# Shaping a minibinder against CheD, side chain by side chain

A cysteine in a glycine-rich loop marks the site considered here on the probable chemoreceptor glutamine deamidase CheD from Ferroacidibacillus organovorans. Around it lie other loops, several strands and a helix. The binder is a miniprotein of 63 residues.

Target sequence: MVIVKVGMADAAVAHAPNVLRTLGLGSCVGIALYDPHVKVAGLSHIMLPSSVGHHDGNPAKYANTGVPHLLELMEREGARRSRIKAKIAGGAQMFHSAALPDVARVGPRNVEAVRAILHAAAIEIIAQEVGGSIGRTVELDAETGLYHIRTAMAPPYTV

Starting binder: MSRRRYSLAEILRIEDVVVYFEAYLWVRRAPPEEEIREALEEALSKLTPEQREKYEQLRRRLQ

Here is the predicted structure of the unmutated complex.
């Protein structure tokens, strides 16, 4: 069993019995995609809702480009879209500022964008652990498809 | 009051900084894990000078 680390604005795929892990989900969303038939898991750590107006050339950074990118990676490893289900976590709002109220809503904007792109791709979201004001660390187990979630404020749990 | 009026171009330039500031808040509120602190430090090292200045402005205003 190997833990594959996924950084901010990055994505990776793993086969059973490996585990994908990403840290630092404040306003970011950890998008977990899983094909249980071939036991192929994908995890994407998106930071922002839309690539429009950004020119860094990194599809994994944005919700709208990150989901198609992760699907392509998973398909190369034998996954099929018709079998893939999604679980998502993150999208918190961890501070409020009178000086920057719209900017501080990156988390909710990310959640809405992720839901929209998964819906457009016809991928069912079977678990959502989103919002709130607390950061998360997540792990996706390619053997089981279970999504382990850890915060500072509660015991770890699995969805 | 005028600090609440950002153009779209200004908002796009600082969205990254908001994400990194929330990661900083997460490190400050979470149980101390060295891997988490290292991830934040690596992410902060990638900021441009303009982005770093805005990150520090957010830190000062919210503390």
């Amino acid at each position: 069993m190997v833990i594959v680390k996924v950084g901010m604005a990055d994505a990776a795929v793993a086969h059973a019995p490996n585990v994908l892990r990403t840290l630092g989900l404040g306003s970011c969303v950890g998008i977990a995609l899983y094909d249980p038939h071939v036991k192929v898991a994908g995890l994407s750590h998106i930071m922002l809702p839309s690539s429009v107006g950004h020119h860094d050339g990194n599809p994994a950074k944005y919700a709208n480009t990150g989901v198609p990118h992760l699907l392509e990676l998973m398909e190369r490893e034998g996954a099929r879209r018709s079998r893939i289900k999604a679980k998502i976590a993150g999208g918190a709002q961890m501070f409020h500022s009178a000086a920057l109220p719209d900017v501080a809503r990156v988390g909710p904007r990310n959640v809405e964008a992720v839901r929209a792109i998964l819906h457009a791709a016809a991928i069912e979201i079977i678990a959502q652990e989103v919002g709130g004001s607390i950061g998360r660390t997540v792990e996706l187990d390619a053997e089981t498809g279970l999504y382990h979630i850890r915060t500072a404020m509660a015991p770890p749990y699995t969805v | 009051m005028s600090r609440r009026r950002y153009s779209l171009a200004e908002i796009l330039r600082i969205e990254d900084v908001v994400v990194y500031f929330e990661a900083y808040l997460w490190v400050r509120r979470a149980p101390p894990e060295e891997e988490i602190r290292e991830a934040l430090e690596e992410a902060l090292s990638k900021l441009t000078p303009e982005q770093r200045e805005k990150y520090e402005q957010l830190r000062r205003r919210l503390q």

Every structure here is computed, and every binding outcome is inferred from those models, with nothing measured. Each variant makes a change to the template, meaning the best design so far, and is compared with it. Changes always refer to binder residues.

## The loop before the binder's second helix

Glu35Val leaves predicted affinity about where it was. Neither the starting design nor this variant can be placed on the target with confidence, so there are no reliable contacts by which to compare the acidic side chain with the branched, nonpolar one. The starting design remains the template.

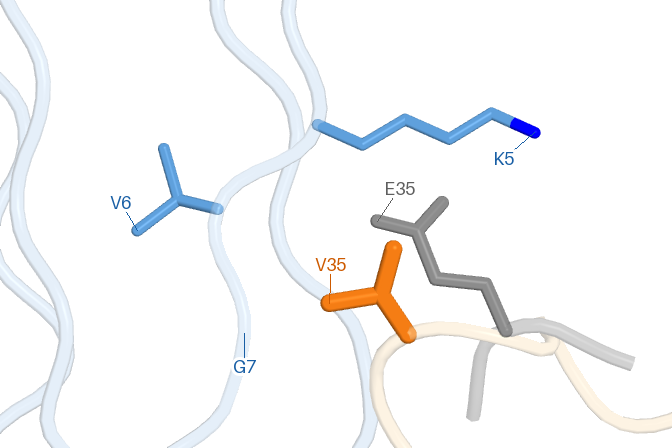
Glu35Val near target Lys5, Val6 and Gly7, with the old binder laid onto the new pose, the old side chain in gray, the new one in orange and target residues in blue. Here and below, any dashes link polar atoms that lie close in one sampled model; the text counts only contacts that most of the models share.

Glu35Gly is also about level with the template by the score. Removing the side chain leaves a loop residue that just grazes target Leu23, which offers little surface to bury. The change is set aside.

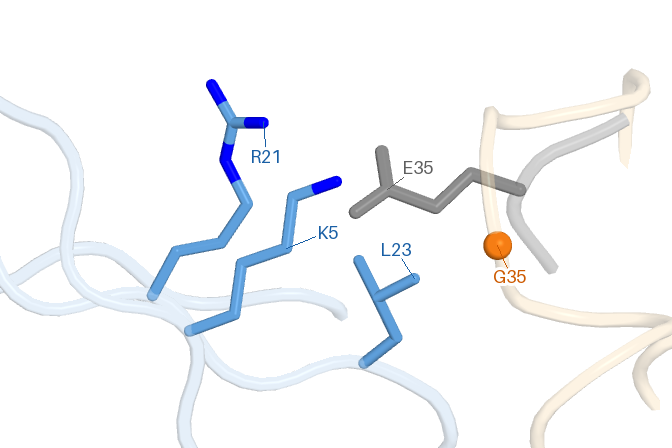
Glu35Gly beside target Lys5, Arg21 and Leu23.

With Glu33Tyr, predicted affinity increases. Where the template has no dependable placement, this variant has one, with the new tyrosine lightly brushing target Leu23, Gly24 and Thr137. An aromatic ring plausibly suits this uncharged stretch of strand better than a carboxylate, which is costly to draw out of water, although such light contact may not be the whole explanation. The variant becomes the template.

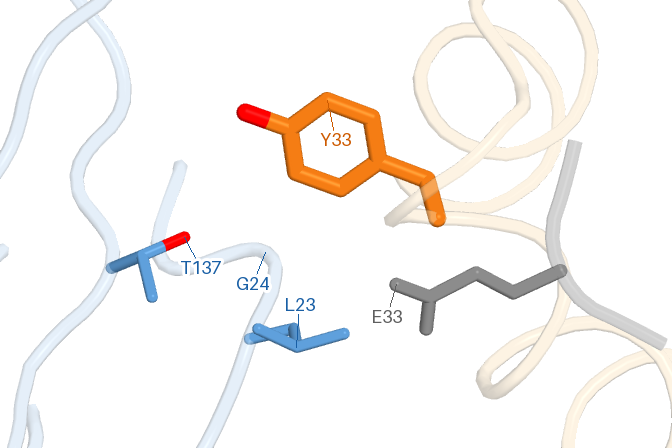
Glu33Tyr with target Leu23, Gly24 and Thr137, the old binder laid onto the new pose.

## Helix surfaces facing the target's Met8, Leu23 and Met47

The predicted effect of Ile36Ala is negative. In the binder's second helix, isoleucine rests against target Met8 and Leu23, whereas alanine scarcely reaches Leu23. Elsewhere, binder Val18 leaves target Leu100, and hydrogen bonds from binder Tyr20 to target Lys61 and from binder Trp26 to the target's Gly24 backbone disappear. Other binder residues gain contacts with target Met8 and Met94, but apparently these do not make up for the missing nonpolar bulk. Ile36 stays.

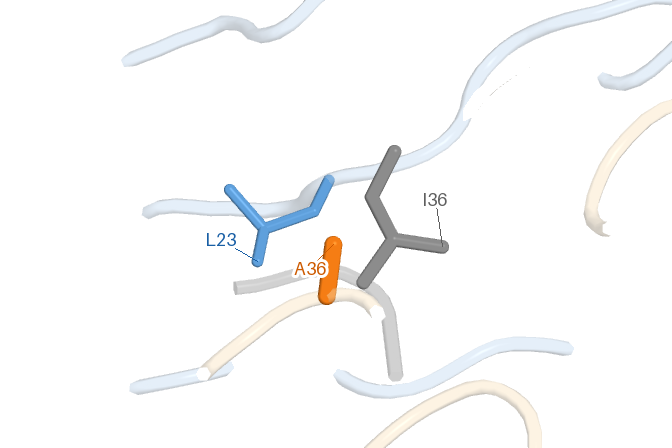
Ile36Ala next to target Leu23, with the old binder superimposed on the new pose.

Val19Ser makes predicted affinity decrease sharply. Valine, in the first helix, lies against target Met47 and Val106; with serine, the binder has no reliable placement. A small hydroxyl group is probably a poor substitute between these greasy side chains, since it covers less surface and needs a hydrogen-bond partner. The template keeps valine.

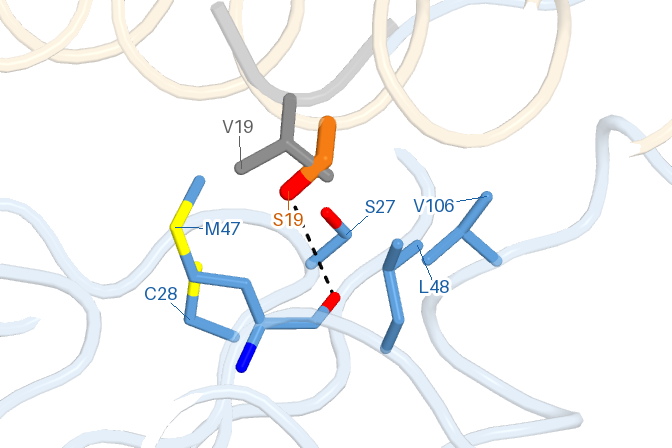
Val19Ser among target Ser27, Cys28, Met47, Leu48 and Val106.

Ala23Tyr is superior by the score. Alanine, one helical turn beyond binder Val19, contacts target Met8, and tyrosine keeps that contact while extending to target Gly24. Glycine leaves its backbone exposed, so a flat ring may find useful surface there. Binder Ile11, Val19 and Tyr20 also gain packing against target Ala104, Cys28 and Met8, respectively. The contact with target Leu100 and the hydrogen bonds to target Lys61 and Gly24 vanish here too, suggesting that their loss alone does not explain Ile36Ala. The template is now Ala23Tyr+Glu33Tyr.

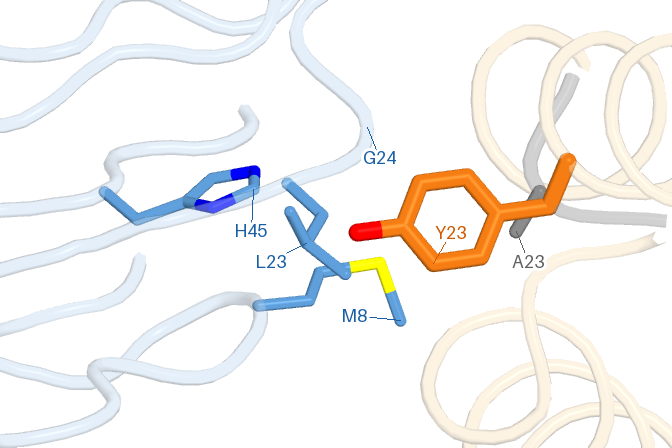
Ala23Tyr with target Met8, Leu23, Gly24 and His45.

Ile36Phe has a strongly negative predicted effect. Isoleucine packs against target Leu23 in this template, while phenylalanine meets target Gly24, Leu25, Gly26 and Gly135 as the binder shifts. Some new contacts form, but binder Glu15 loses its packing with target His54, and binder Val18 parts from target Phe95 and Val106. The ring seems to be accommodated at the expense of the first helix. With both a smaller and a larger residue faring worse, position 36 appears to depend on shape, and isoleucine is retained.

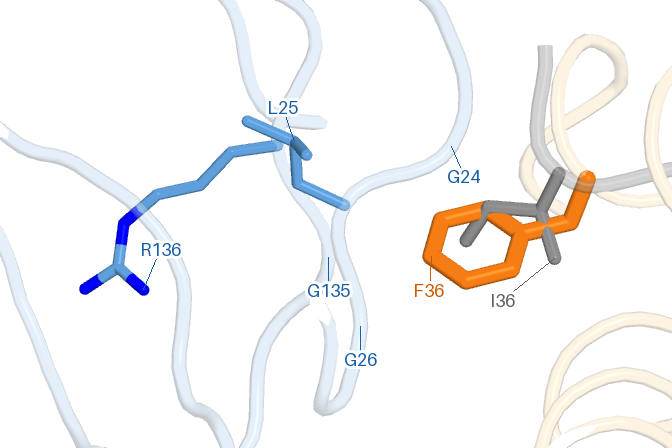
Ile36Phe near target Gly24, Leu25, Gly26, Gly135 and Arg136, with the old binder laid onto the new pose.

## Around the target's cysteine loop and the adjoining strands

Predicted affinity decreases greatly with Glu22Asp. From the first helix, glutamate fits against target Gly26, Ser27, Met94 and Phe95, hydrogen bonding to both the side chain and the backbone of Ser27. Aspartate keeps the side-chain bond but loses the backbone bond and the packing with Gly26 and Phe95. Because the charge is identical, the likely cause is reach: aspartate is shorter by a methylene group. Glu22 is kept.

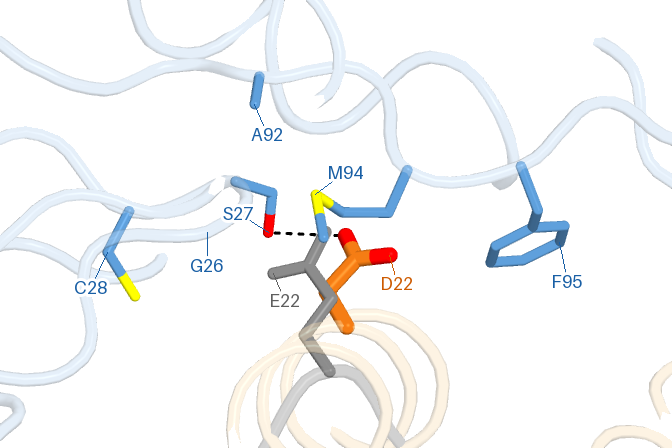
Glu22Asp amid target Gly26, Ser27, Cys28, Ala92, Met94 and Phe95.

Trp26Val is far inferior by the score. The tryptophan, late in the first helix, spreads across target Gly24, Met94, Gly135 and Arg136, and the valine variant cannot be positioned with confidence. The broad indole probably bridges these separate segments of the target better than a compact side chain can. The template is unchanged.

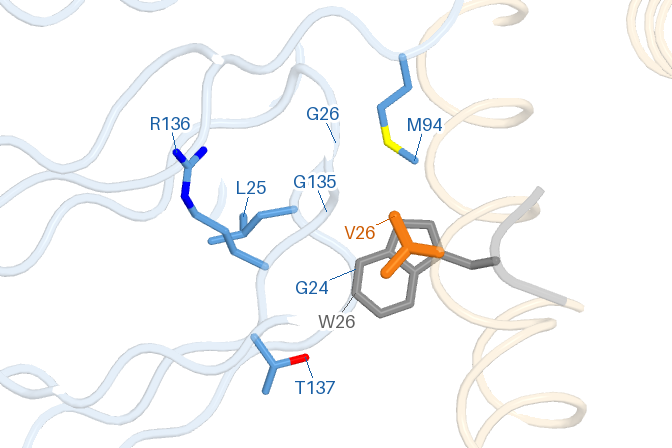
Trp26Val facing target Gly24, Gly26, Met94, Gly135 and Arg136.

Glu35Gly, now made on the template carrying both new tyrosines, has a positive predicted effect. Glutamate forms a salt bridge with target Lys5 and leans on target Leu23, while glycine makes no lasting contact, so the local contacts do not explain the gain. Farther away, binder Leu12 meets target Gly53, binder Ile14 meets target Pro101, and binder Glu22 adds a hydrogen bond to the backbone of target Met94. Some packing with target Ala104, His54 and Cys28 is lost.

Glycine may let the loop bend so that the first helix settles differently. That freedom might only pay once the binder has other footholds, which would fit the neutral result of the same change in the starting design. The template becomes Ala23Tyr+Glu33Tyr+Glu35Gly.

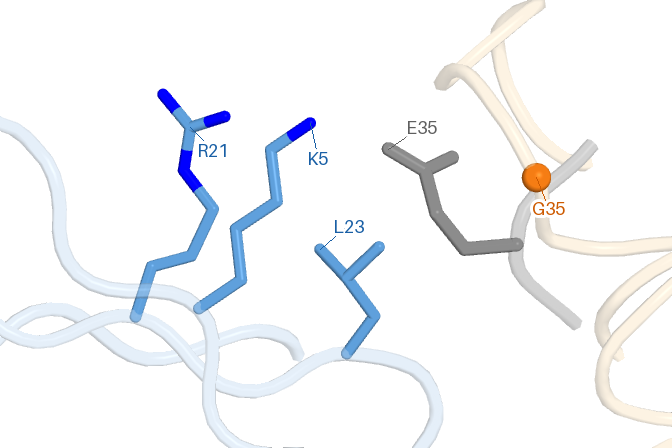
Glu35Gly with target Lys5, Arg21 and Leu23.

On this template, Ile36Ala causes a large decrease in predicted affinity. Isoleucine and alanine both merely skim target Leu23, so the interface offers no clear reason. One possibility, consistent with the earlier alanine and phenylalanine variants, is that isoleucine helps hold the binder's own helices in register. It stays in place.

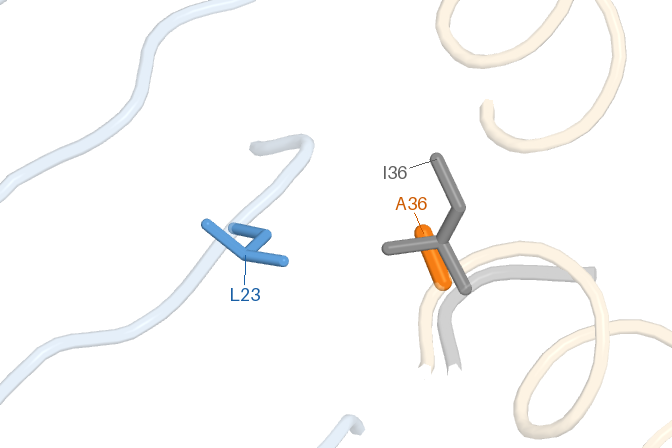
Ile36Ala alongside target Leu23.

Trp26Val, repeated with Gly35 present, again has a strongly negative predicted effect. This time the contacts can be compared: tryptophan covers target Leu23, Gly24 and Gly135, and valine touches Gly24, Met94 and Gly135. Binder Glu22 loses its packing against target Gly26, though new contacts appear elsewhere. Touching similar residues need not mean burying similar area, and valine's smaller surface and weaker preference for helices may both count against it. Tryptophan remains.

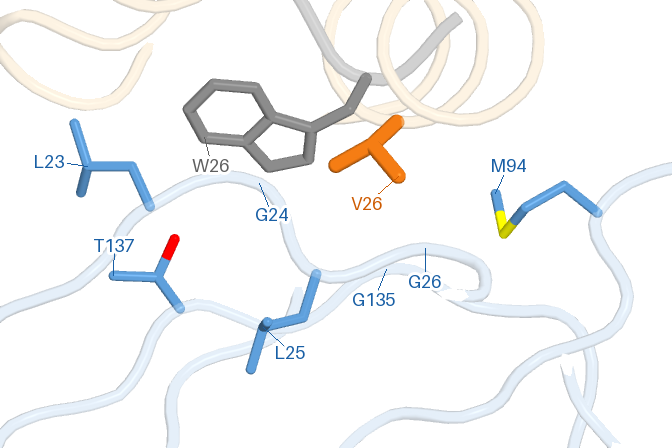
Trp26Val beside target Leu23, Gly24, Gly26, Met94 and Gly135.

Glu22Asp on the same template is far inferior by the score. Glutamate here bonds to the backbones of target Ser27 and Met94 as well as to the Ser27 side chain. Aspartate retains the side-chain bond and touches target Met94 and Phe95, but bonds to neither backbone. This supports the inference that glutamate's length lets it link the two target loops, and the change is dropped.

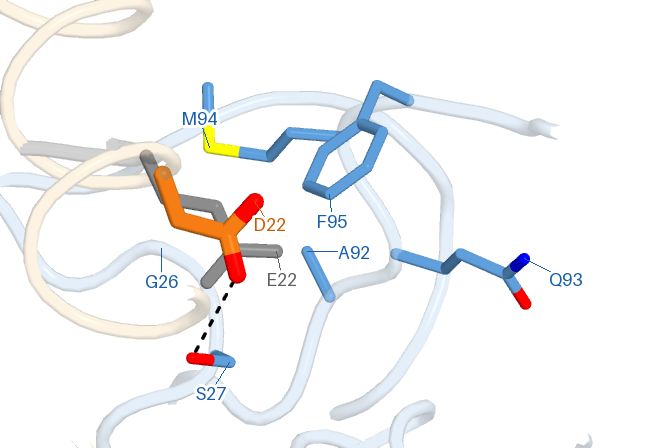
Glu22Asp with target Gly26, Ser27, Ala92, Gln93, Met94 and Phe95.

## The flank near the target's Met8 and Lys61

With Ala43Thr, predicted affinity decreases. Alanine in the second helix makes glancing contact with target Met8, and threonine has no consistent partner on the target. Binder Ile14 loses target Pro101, while binder Glu15 and Val19 gain packing with target His54 and Met8. These mixed changes give no clear cause; threonine's polar, branched side chain may simply sit less comfortably in the helix. Ala43 is retained.

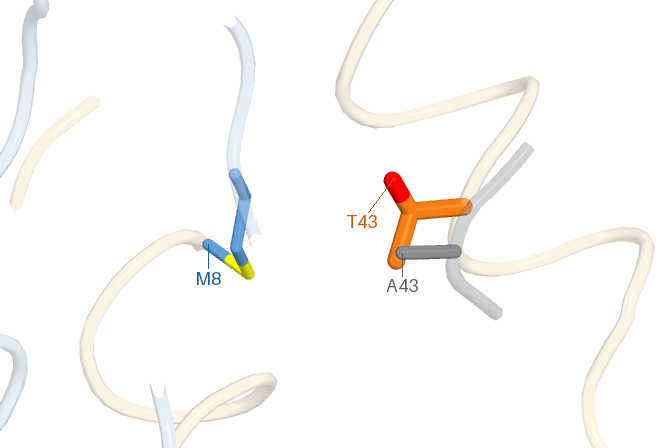
Ala43Thr near target Met8.

The predicted effect of Asp16Met is negative and large. Aspartate in the first helix forms a salt bridge with target Lys61, and with methionine the model finds no trustworthy arrangement of the complex. A neutral side chain cannot replace that charge pairing, which probably helps orient the helix. The template keeps Asp16.

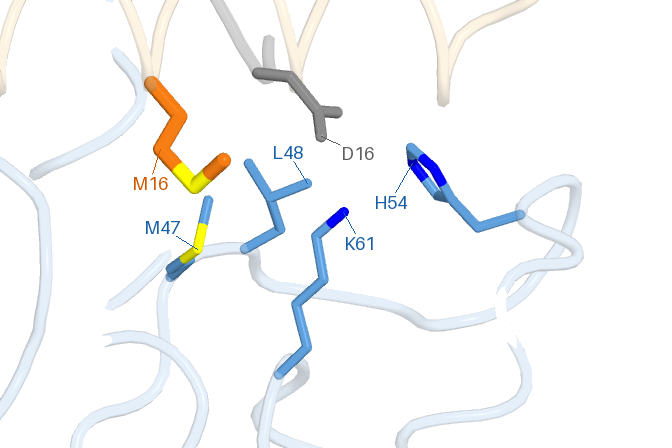
Asp16Met near target Met47, Leu48, His54 and Lys61, with the variant laid onto the earlier design's pose.

## From the centre of the interface to its ends

Glu22Tyr brings a steep decrease in predicted affinity. Glutamate's hydrogen bonds to target Ser27 and Met94 give way to a complex too uncertain to interpret. Tyrosine has ample length, but its rigid, neutral ring is presumably unable to reproduce the fit of a carboxylate between these loops. Taken with the aspartate variants, this suggests that both reach and end group matter, and glutamate stays.

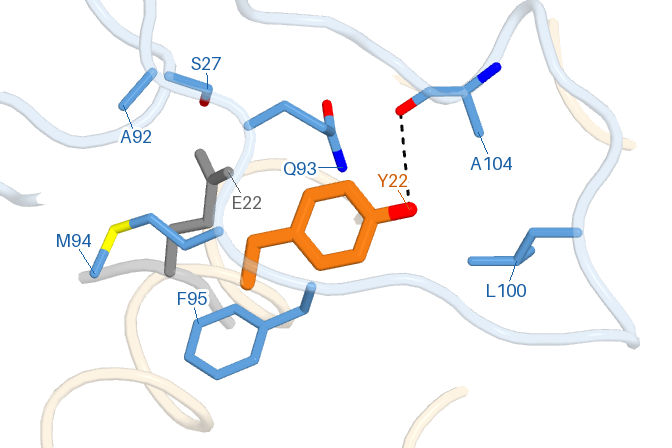
Glu22Tyr among target Ser27, Ala92, Met94, Phe95, Leu100 and Ala104.

Tyr33Ala is much inferior by the score. The loop tyrosine lies against target Leu23 in this template, whereas alanine holds no stable contact and the binder moves. Binder Trp26 and Ala43 gain contacts, but at the far end binder Tyr6, Ile11 and Leu12 lose target Pro101, Val103 and Gly53, respectively. The earlier benefit of Glu33Tyr therefore seems to come from the ring itself, beyond any relief from removing a charge. Tyr33 is kept.

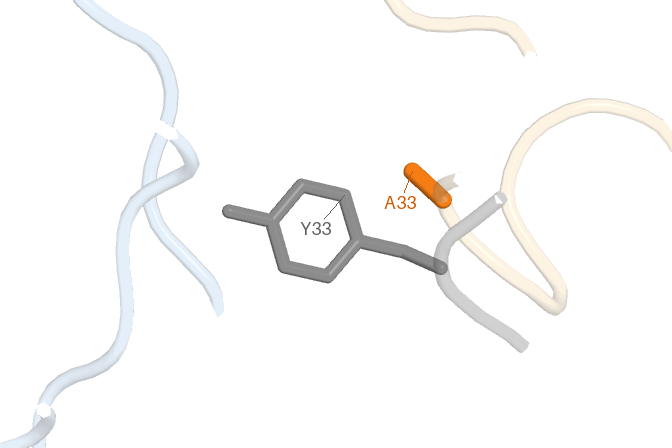
Tyr33Ala with the old binder laid onto the new pose and no target residue close enough to be drawn.

For Ile11Met, the predicted effect is about neutral. Both side chains, early in the first helix, pack against target Val103, and the variant adds a contact between binder Glu15 and target Val106. This spot appears to accept either nonpolar shape. The template stays as it is.

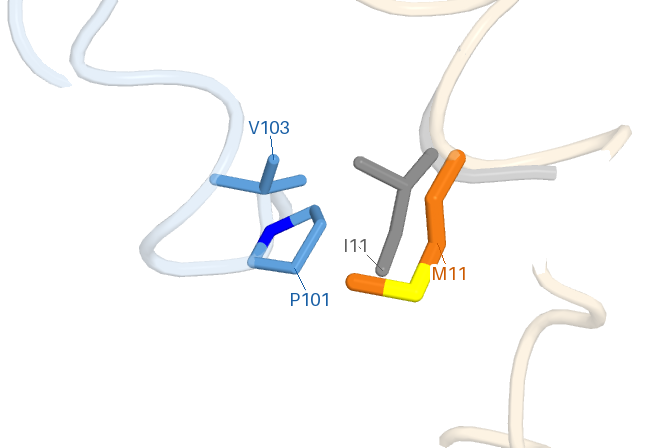
Ile11Met beside target Pro101 and Val103.

## The interface as a whole

The best design is Ala23Tyr+Glu33Tyr+Glu35Gly. It is far superior to the starting design by the score, and its interface is predicted with confidence.

Final binder: MSRRRYSLAEILRIEDVVVYFEYYLWVRRAPPYEGIREALEEALSKLTPEQREKYEQLRRRLQ

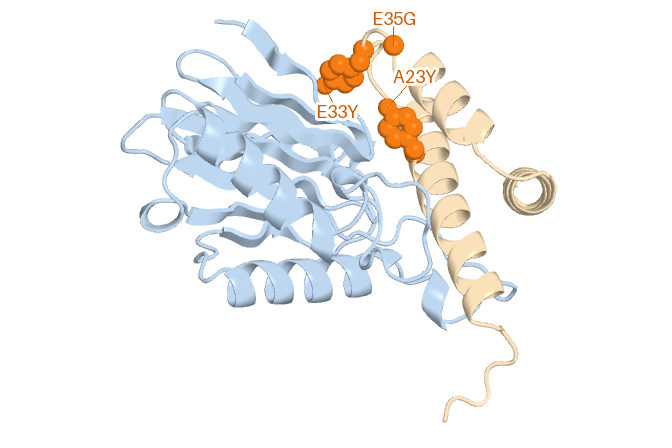
The whole final complex, with the target in pale blue, the binder in pale orange and the changes Ala23Tyr+Glu33Tyr+Glu35Gly as orange spheres.

The predictions favor a binder whose first helix carries most of the interface. At its centre they favor glutamate at position 22, long enough to hydrogen bond to the backbones of target Ser27 and Met94. Nonpolar side chains surround it: binder Val19 and Tyr20 on target Met47, and binder Val18, Phe21 and Leu25 on target Phe95, joined by Leu58 from the third helix. Of these surrounding residues, only Val19 is tested by a change.

Toward the target's strands, the models favor broad aromatic side chains at binder positions 23, 26 and 33, covering target Met8, Leu23, Gly24 and Gly135. With those rings present, glycine is preferred to glutamate at binder position 35. Toward the other end, they favor aspartate at position 16 opposite target Lys61, and accept isoleucine or methionine at position 11. Salt bridges from binder Arg4 to target Asp102 and from binder Glu15 to target Arg109 also appear, though their contributions are untested.

The predictions disfavor shortening binder Glu22 or replacing it with a ring, putting serine at 19, trading the charge at 16 for methionine, and shrinking the aromatics at 26 or 33. They also favor leaving binder Ile36 and Ala43 as they are, even though both make only faint contact with the target in the final model.